Nanobody variants against transcription initiation factor IIB

The target is transcription initiation factor IIB (tfb) from Methanocaldococcus jannaschii.

Target sequence: SVDYNEPIIIKENGEIKVVKIGELIDKIIENSENIRREGILEIAKCKGIEVIAFNSNYKFKFMPVSEVSRHPVSEMFEIVVEGNKKVRVTRSHSVFTIRDNEVVPIRVDELKVGDILVLAKELPNIEEDIEIDKKFSKILGYIIAEGYYDDKKIVLSYDYNEKEFINETIDYFKSLNSDITIYSKDLNIQIEVKNKKIINLLKKLRVKNKRIPSIIFKSPYEIKKSFIDGIFNGKDAKVFVSKELAEDVIFLLLQIKENATINKKSINDIEVYEVRRITNIYTNRKLEKLINSDFIFLKIKEINKVEPTSGYAYDLTVPNAENFVAGFGGFVLHN

Starting nanobody, numbered sequentially along the chain: QVQLVESGGGMVQPGGSLRLSCAASGFTFDNYGMSWVRRAPGKGPEWVSAIDHSGGQTYYADSVKGRFTISRDNAKNTLYLQMNSLKPEDTALYYCARSGHFWGWGWTGMDVWGQGTQVTVSS

Backbone model:
Amino acid sequence: SVDYNEPIIIKENGEIKVVKIGELIDKIIENSENIRREGILEIAKCKGIEVIAFNSNYKFKFMPVSEVSRHPVSEMFEIVVEGNKKVRVTRSHSVFTIRDNEVVPIRVDELKVGDILVLAKELPNIEEDIEIDKKFSKILGYIIAEGYYDDKKIVLSYDYNEKEFINETIDYFKSLNSDITIYSKDLNIQIEVKNKKIINLLKKLRVKNKRIPSIIFKSPYEIKKSFIDGIFNGKDAKVFVSKELAEDVIFLLLQIKENATINKKSINDIEVYEVRRITNIYTNRKLEKLINSDFIFLKIKEINKVEPTSGYAYDLTVPNAENFVAGFGGFVLHN
Amino acid sequence: QVQLVESGGGMVQPGGSLRLSCAASGFTFDNYGMSWVRRAPGKGPEWVSAIDHSGGQTYYADSVKGRFTISRDNAKNTLYLQMNSLKPEDTALYYCARSGHFWGWGWTGMDVWGQGTQVTVSS
Repeated sequence: SVDYNEPIIIKENGEIKVVKIGELIDKIIENSENIRREGILEIAKCKGIEVIAFNSNYKFKFMPVSEVSRHPVSEMFEIVVEGNKKVRVTRSHSVFTIRDNEVVPIRVDELKVGDILVLAKELPNIEEDIEIDKKFSKILGYIIAEGYYDDKKIVLSYDYNEKEFINETIDYFKSLNSDITIYSKDLNIQIEVKNKKIINLLKKLRVKNKRIPSIIFKSPYEIKKSFIDGIFNGKDAKVFVSKELAEDVIFLLLQIKENATINKKSINDIEVYEVRRITNIYTNRKLEKLINSDFIFLKIKEINKVEPTSGYAYDLTVPNAENFVAGFGGFVLHN
Repeated sequence: QVQLVESGGGMVQPGGSLRLSCAASGFTFDNYGMSWVRRAPGKGPEWVSAIDHSGGQTYYADSVKGRFTISRDNAKNTLYLQMNSLKPEDTALYYCARSGHFWGWGWTGMDVWGQGTQVTVSS
């Protein structure tokens, strides 16, 4: 079972989003009229939710969840692998390792530092027709990462030396007949944009949540790539104060066949997350099935005993796969 | 030394008011936008409000609009947050932060942070 705060990418009612597994499961159990209890385990049936799981070809797909469960726990284990990817799981839960060129489950209490774990190298790239283009997608990424908007205006701030992106922003909004005001002093530029149609679109996309909208997770590769480029503002690393946004970005990077390393820092008790993009896909296997798989194989750096976030641990049943992807960095967990 | 020091926190009952201050030193205060950020126990940081270098433009999170007022006194190098109609959900450690951008926007732009002042709203 998995800790409350562990991120999981789900598909629900045609929407793709990253949620906390504990928040999802608590809501399902609390809204269920038919909770089955097996000792301390609470179980509810689940319909209309899909998670990412691998099939016999070592490829990830969205697959239906049949049941969700939770149970009280007094301890969790935090597993940290290369690239500082991490997940919190119970001691009896199984993750995946590789033995004799086969991906097999292994219990957390059997793991040691230096062991190899299976993580996601890439995730399914769902591509639906969408109503946003590459230029807007780039601007949308920047708005989510750095911007402000309300009922009247969008406000974006730039360092003066970001001239190319400043001009792209201005040209884009001019092409939409927007009312643009530019403020400058010393090395700082602020662009204020008034455009009712764009503001209504941002509201529809729920951009105030500062999370990646579902339409981006469902978009063509070029749209996803342009959105990521907007978040990173042309750089290979970005610091996020929002852990939830950093988690969204990691899952989106996996959809475009990129990866990342994570550097957590604490500034006056505020945790920030530096995410650094990796475009060179890591592979250390010679068997064709593994080379062609959606897996990356990473060494365990740390195993730490930690306190559960909510006092509960959480799990999913994926009947045809017996696995799902969760955690900060895309761990493969056995169910 | 570039420094931000918050003060004015405390315990209040729901519906009460507090005024937070942030004293700035070691930099030209009126060249920078400023923000208030808060962190509730067990949660991540939440941006609350921002103000531009001159005090002419102010911005608020939806959760505090109409209740909180950000202001600054550039002659005294001080940032303020007037908090009215306080709710239990406003309980948090409140930080002032200097923006790396002149206008006070963007999570990547907050390069100097204070140590925070605690606000507790409870009966």

All the structures and outcomes here are predictions from a model, and none has been checked by experiment.

Round 1 tries G100T in the binder's CDR3, and the prediction is essentially unchanged. Gly100 only grazes the target's Asn188, and threonine finds no lasting partner, so the added side chain appears to have nothing to work with. The starting design stays.

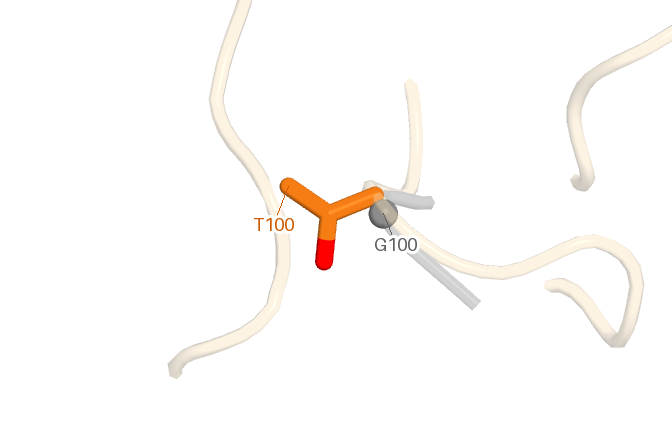
G100T, with no target residue near enough to draw; close-ups show the old side chain in gray, the new one in orange and target residues in blue. Only one of the repeated predictions is pictured each time, with dashes for its possible hydrogen bonds; the text goes by what most predictions agree on, which may be fewer bonds.

Round 2 makes G106Y, also in CDR3, and comes out about level with the start. Gly106 sits at the edge of contact with the target's Glu146, whereas tyrosine lies against the target's Val241. Meanwhile, the binder's Trp107 leaves Val241 and its Trp105 leaves the target's Gly147 and Tyr148. The ring seems to trade one set of contacts for another, and it is not kept.

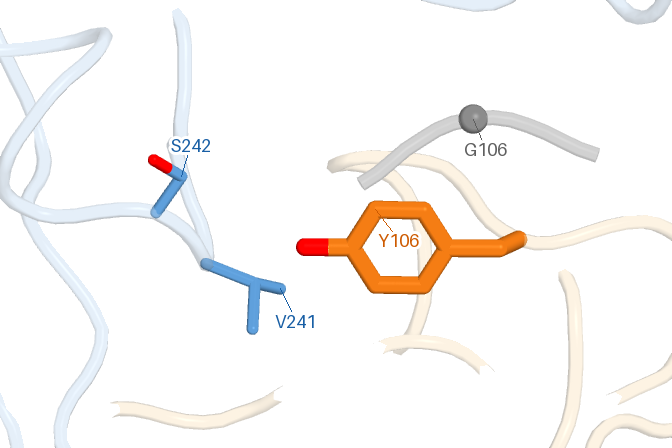
G106Y near target Val241 and Ser242, with the old binder laid onto the new pose.

In round 3, the CDR3 replacement W105H is predicted to stabilize the complex. Tryptophan rests on the target's Gly147 and Tyr148. Histidine keeps Tyr148, settles against the strand formed by Val155, Leu156 and Ser157, and hydrogen bonds to Ser157 and the backbone of Glu146. A compact ring with two polar nitrogens plausibly suits this partly greasy, partly polar patch. This becomes the best design so far.

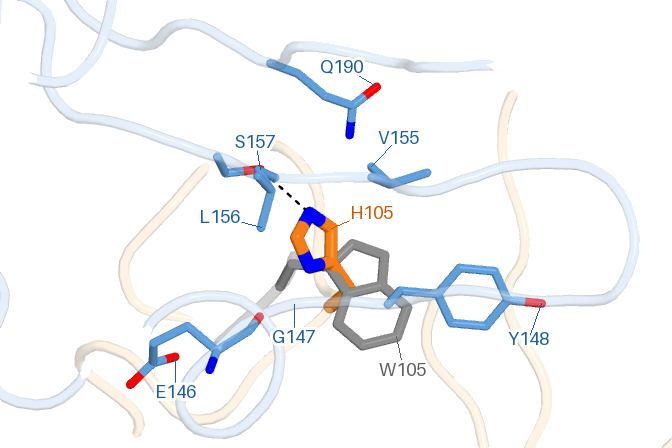
W105H among target Glu146, Gly147, Tyr148, Val155, Leu156 and Ser157.

Round 4 combines F102S and G106N in CDR3, with no clear predicted change. Phe102 lies along the target's Lys185, Asp186 and Asn188, while serine confines itself to Asn188 and hydrogen bonds to it. Asn106 adds a hydrogen bond to the target's Glu146, but the binder's Thr108 loses its backbone bond to that residue. Gains and losses may cancel, and the pair is set aside.

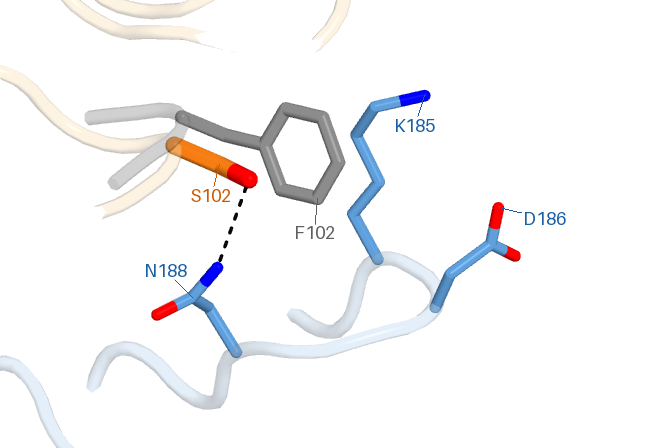
F102S beside target Lys185, Asp186 and Asn188.

Round 5 pairs H53F with Q57K in CDR2 and comes out far ahead in the prediction. Phenylalanine, like histidine before it, leans on the target's Lys185, and its nonpolar face may better suit the hydrocarbon stem of that lysine. At binder position 57, glutamine's hydrogen bond to the target's Gln190 gives way to lysine lying against Tyr183 and Gln190. The binder's Phe102 also gains a backbone bond to the target's Asn188. The credit cannot be divided from this round, and both replacements carry forward.

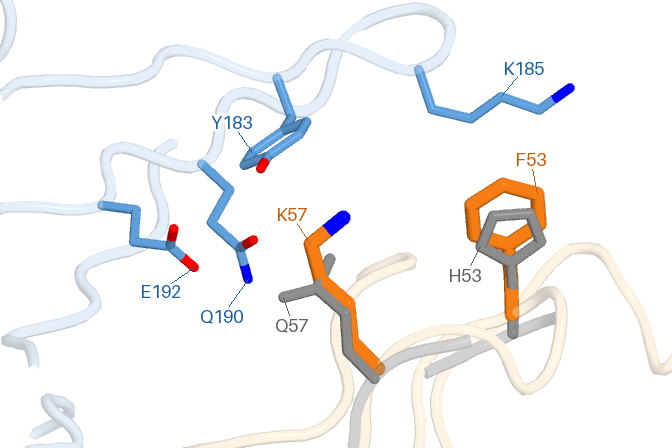
H53F and Q57K with target Tyr183, Lys185, Gln190 and Glu192.

T108K in CDR3, the replacement in round 6, leaves predicted stability about where it was. Threonine hydrogen bonds to the target's Glu146 through both side chain and backbone. Lysine retains the backbone bond and reaches out to bond with the target's Tyr142 and form a salt bridge with Glu162. Those links may only repay the lost bond and the cost of pinning down a flexible side chain. Thr108 remains.

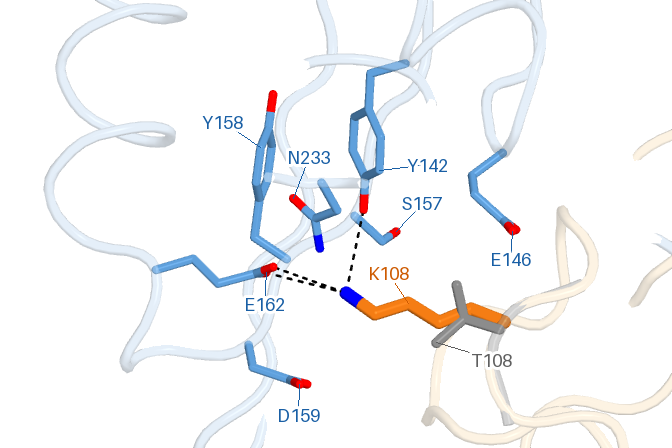
T108K with nearby target residues including Tyr142, Glu146 and Glu162.

Round 7 tests F53Q in CDR2, which is predicted to destabilize the complex severely. Glutamine hardly reaches the target's Lys185, where the ring sat. The binder's Phe102 also loses its contact with the target's Asp186 and its backbone bond to Asn188, suggesting a looser hold on that whole stretch. Phe53 stays.

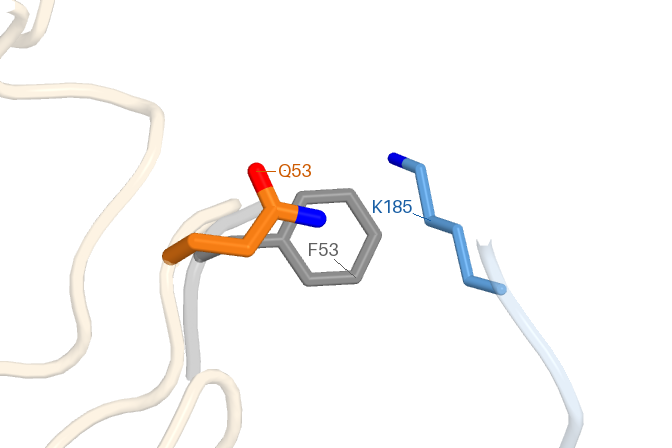
F53Q next to target Lys185.

With K57M in CDR2, round 8 roughly ties the best design so far. Methionine still lies against the target's Tyr183 but lets go of Gln190. Since an uncharged chain of similar length does as well, the positive charge is probably not essential here. Lys57 is retained.

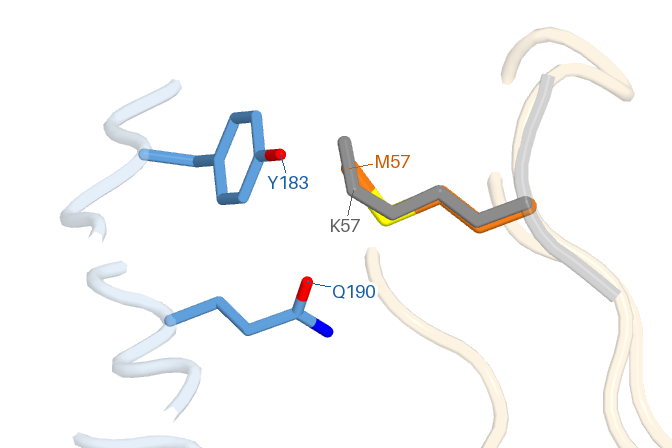
K57M beside target Tyr183 and Gln190.

Round 9 introduces T108M in CDR3 and comes out neither ahead nor behind. Methionine preserves the backbone bond to the target's Glu146 and substitutes simple packing for threonine's side-chain bond. Threonine, lysine and methionine all share that backbone bond, which may explain the tolerance at this position. The replacement is dropped.

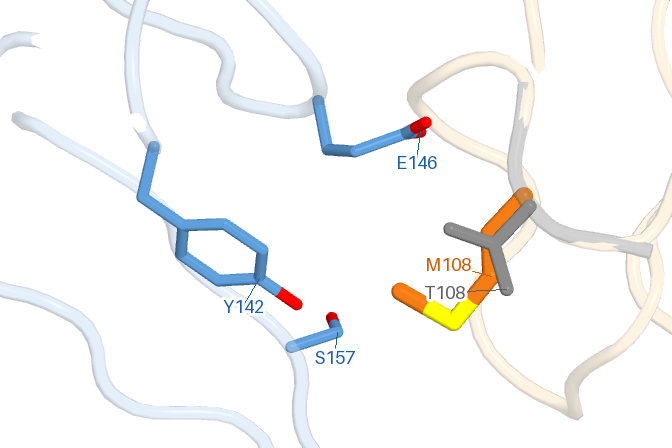
T108M near target Tyr142, Glu146 and Ser157.

In round 10, F102Y in CDR3 makes little difference to the prediction. Tyrosine covers the same target residues as phenylalanine, Lys185, Asp186 and Asn188, and adds a hydrogen bond to Asp186. Such a bond can be worth little when water serves both partners equally well. Tyrosine is not adopted.

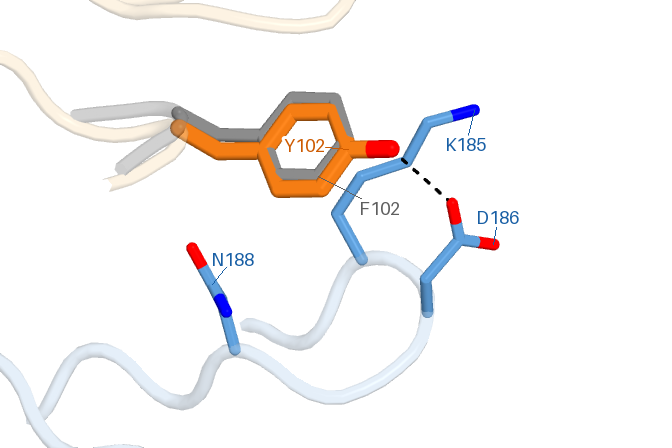
F102Y with target Lys185, Asp186 and Asn188.

Round 11 takes F102S alone, and it comes out ahead in the prediction. Serine gives up the target's Asp186 but stays against Lys185 and Asn188, bonding to Asn188 through its side chain where phenylalanine used its backbone. Next door, the binder's Trp103 gains a hydrogen bond to the backbone of the target's Ile189. A small polar residue may help CDR3 settle, although the Trp103 bond also appears with tyrosine and cannot be the whole explanation. Ser102 joins the best design so far. Round 4 included G106N and lacked the CDR2 replacements, and either difference could account for its flat result.

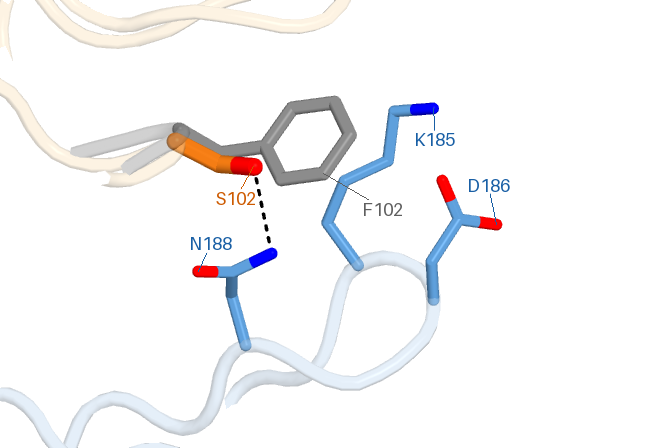
F102S alongside target Lys185, Asp186 and Asn188.

Round 12 brings H105W and G106E together in CDR3 and falls far behind in the prediction. Tryptophan keeps histidine's packing partners and adds the target's Gln190, but loses the hydrogen bond to Ser157. Glu106 presses against the target's Glu146, which glycine only brushed, bringing two negative charges together. Round 3 suggests that tryptophan bears some of the blame, and repulsion may add to it. Neither replacement is kept.

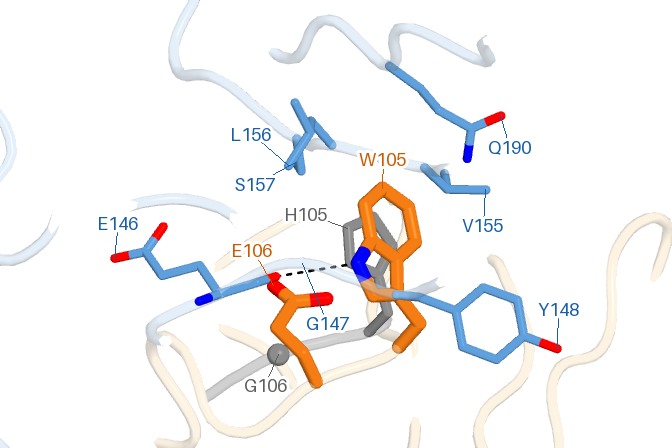
H105W and G106E with target Glu146, Tyr148, Val155, Leu156, Ser157 and Gln190.

Round 13 applies F53Q to the design that now carries Ser102, and it is predicted to destabilize the complex greatly. This time glutamine does rest on the target's Lys185, so loss of that contact cannot explain both results. More likely, a flexible polar amide is a poor substitute for a broad hydrophobic ring. Phe53 is retained again.

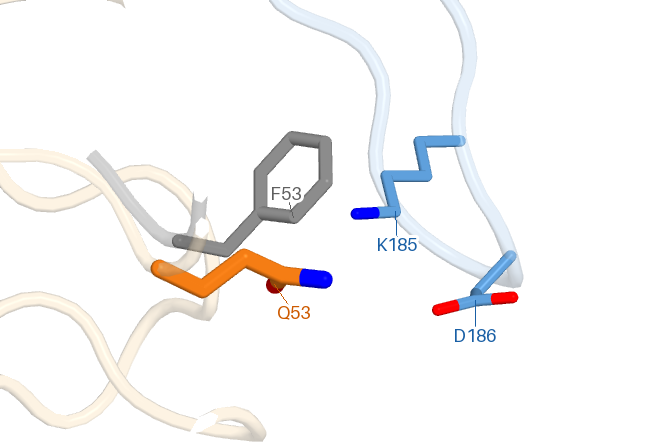
F53Q near target Lys185 and Asp186.

Round 14 makes W103S in CDR3, and the variant comes out far behind in the prediction. Tryptophan spans the target's Ser157, Tyr183, Ser184, Lys185, Asn188, Ile189 and Gln190, and hydrogen bonds to the Ile189 backbone. Serine offers only a bond to Ser157, and the binder's Ser102 loses its bond to the target's Asn188 as well. The large ring appears to anchor the loop across these strands, so Trp103 stays.

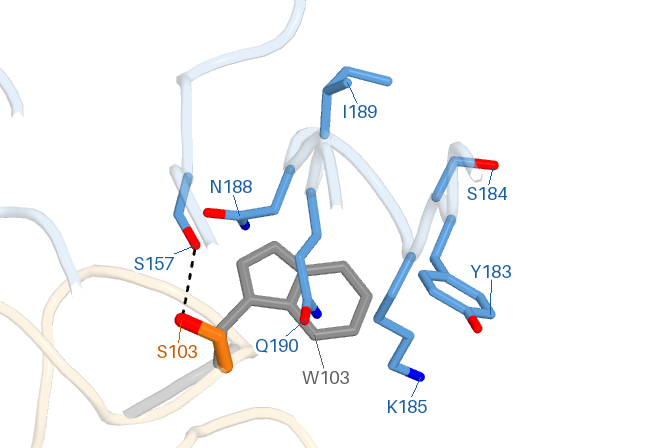
W103S among target Ser157, Tyr183, Ser184, Lys185, Asn188, Ile189 and Gln190.

The best design overall is the one from round 11, carrying H53F, Q57K, F102S and W105H. It comes out far ahead of the start in the prediction, and its interface is modelled with confidence.

Its sequence: QVQLVESGGGMVQPGGSLRLSCAASGFTFDNYGMSWVRRAPGKGPEWVSAIDFSGGKTYYADSVKGRFTISRDNAKNTLYLQMNSLKPEDTALYYCARSGHSWGHGWTGMDVWGQGTQVTVSS

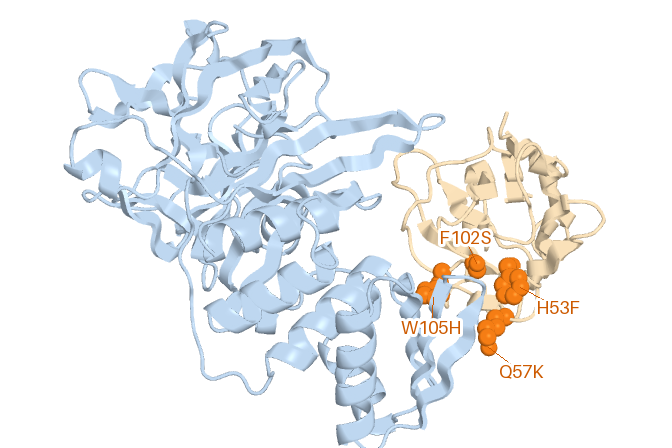
The whole final complex, with the target in pale blue, the binder in pale orange and side chains that differ from the start as orange spheres.

Against this target, the predictions favor rings at three binder positions: phenylalanine at 53 against the target's Lys185, tryptophan at 103 across the strands bearing Tyr183 and Gln190, and histidine at 105, where it can both pack and hydrogen bond around Glu146 and Ser157. At binder position 102, they prefer a small serine bonded to the target's Asn188 over an aromatic ring. Position 57 accepts either lysine or methionine against the target's Tyr183, and position 108 accepts varied side chains while its backbone bonds to Glu146. The binder's framework also meets the target, with Trp47 on Tyr148 and Arg39, Pro45, Tyr95 and Trp113 around Ile270, though no round varies these positions.

The predictions argue against glutamine at binder position 53, shrinking Trp103 to serine, and tryptophan at 105, whether beside glycine or glutamate at 106. Extra bulk at 100 or 106, or an added salt bridge from 108, brings no predicted benefit.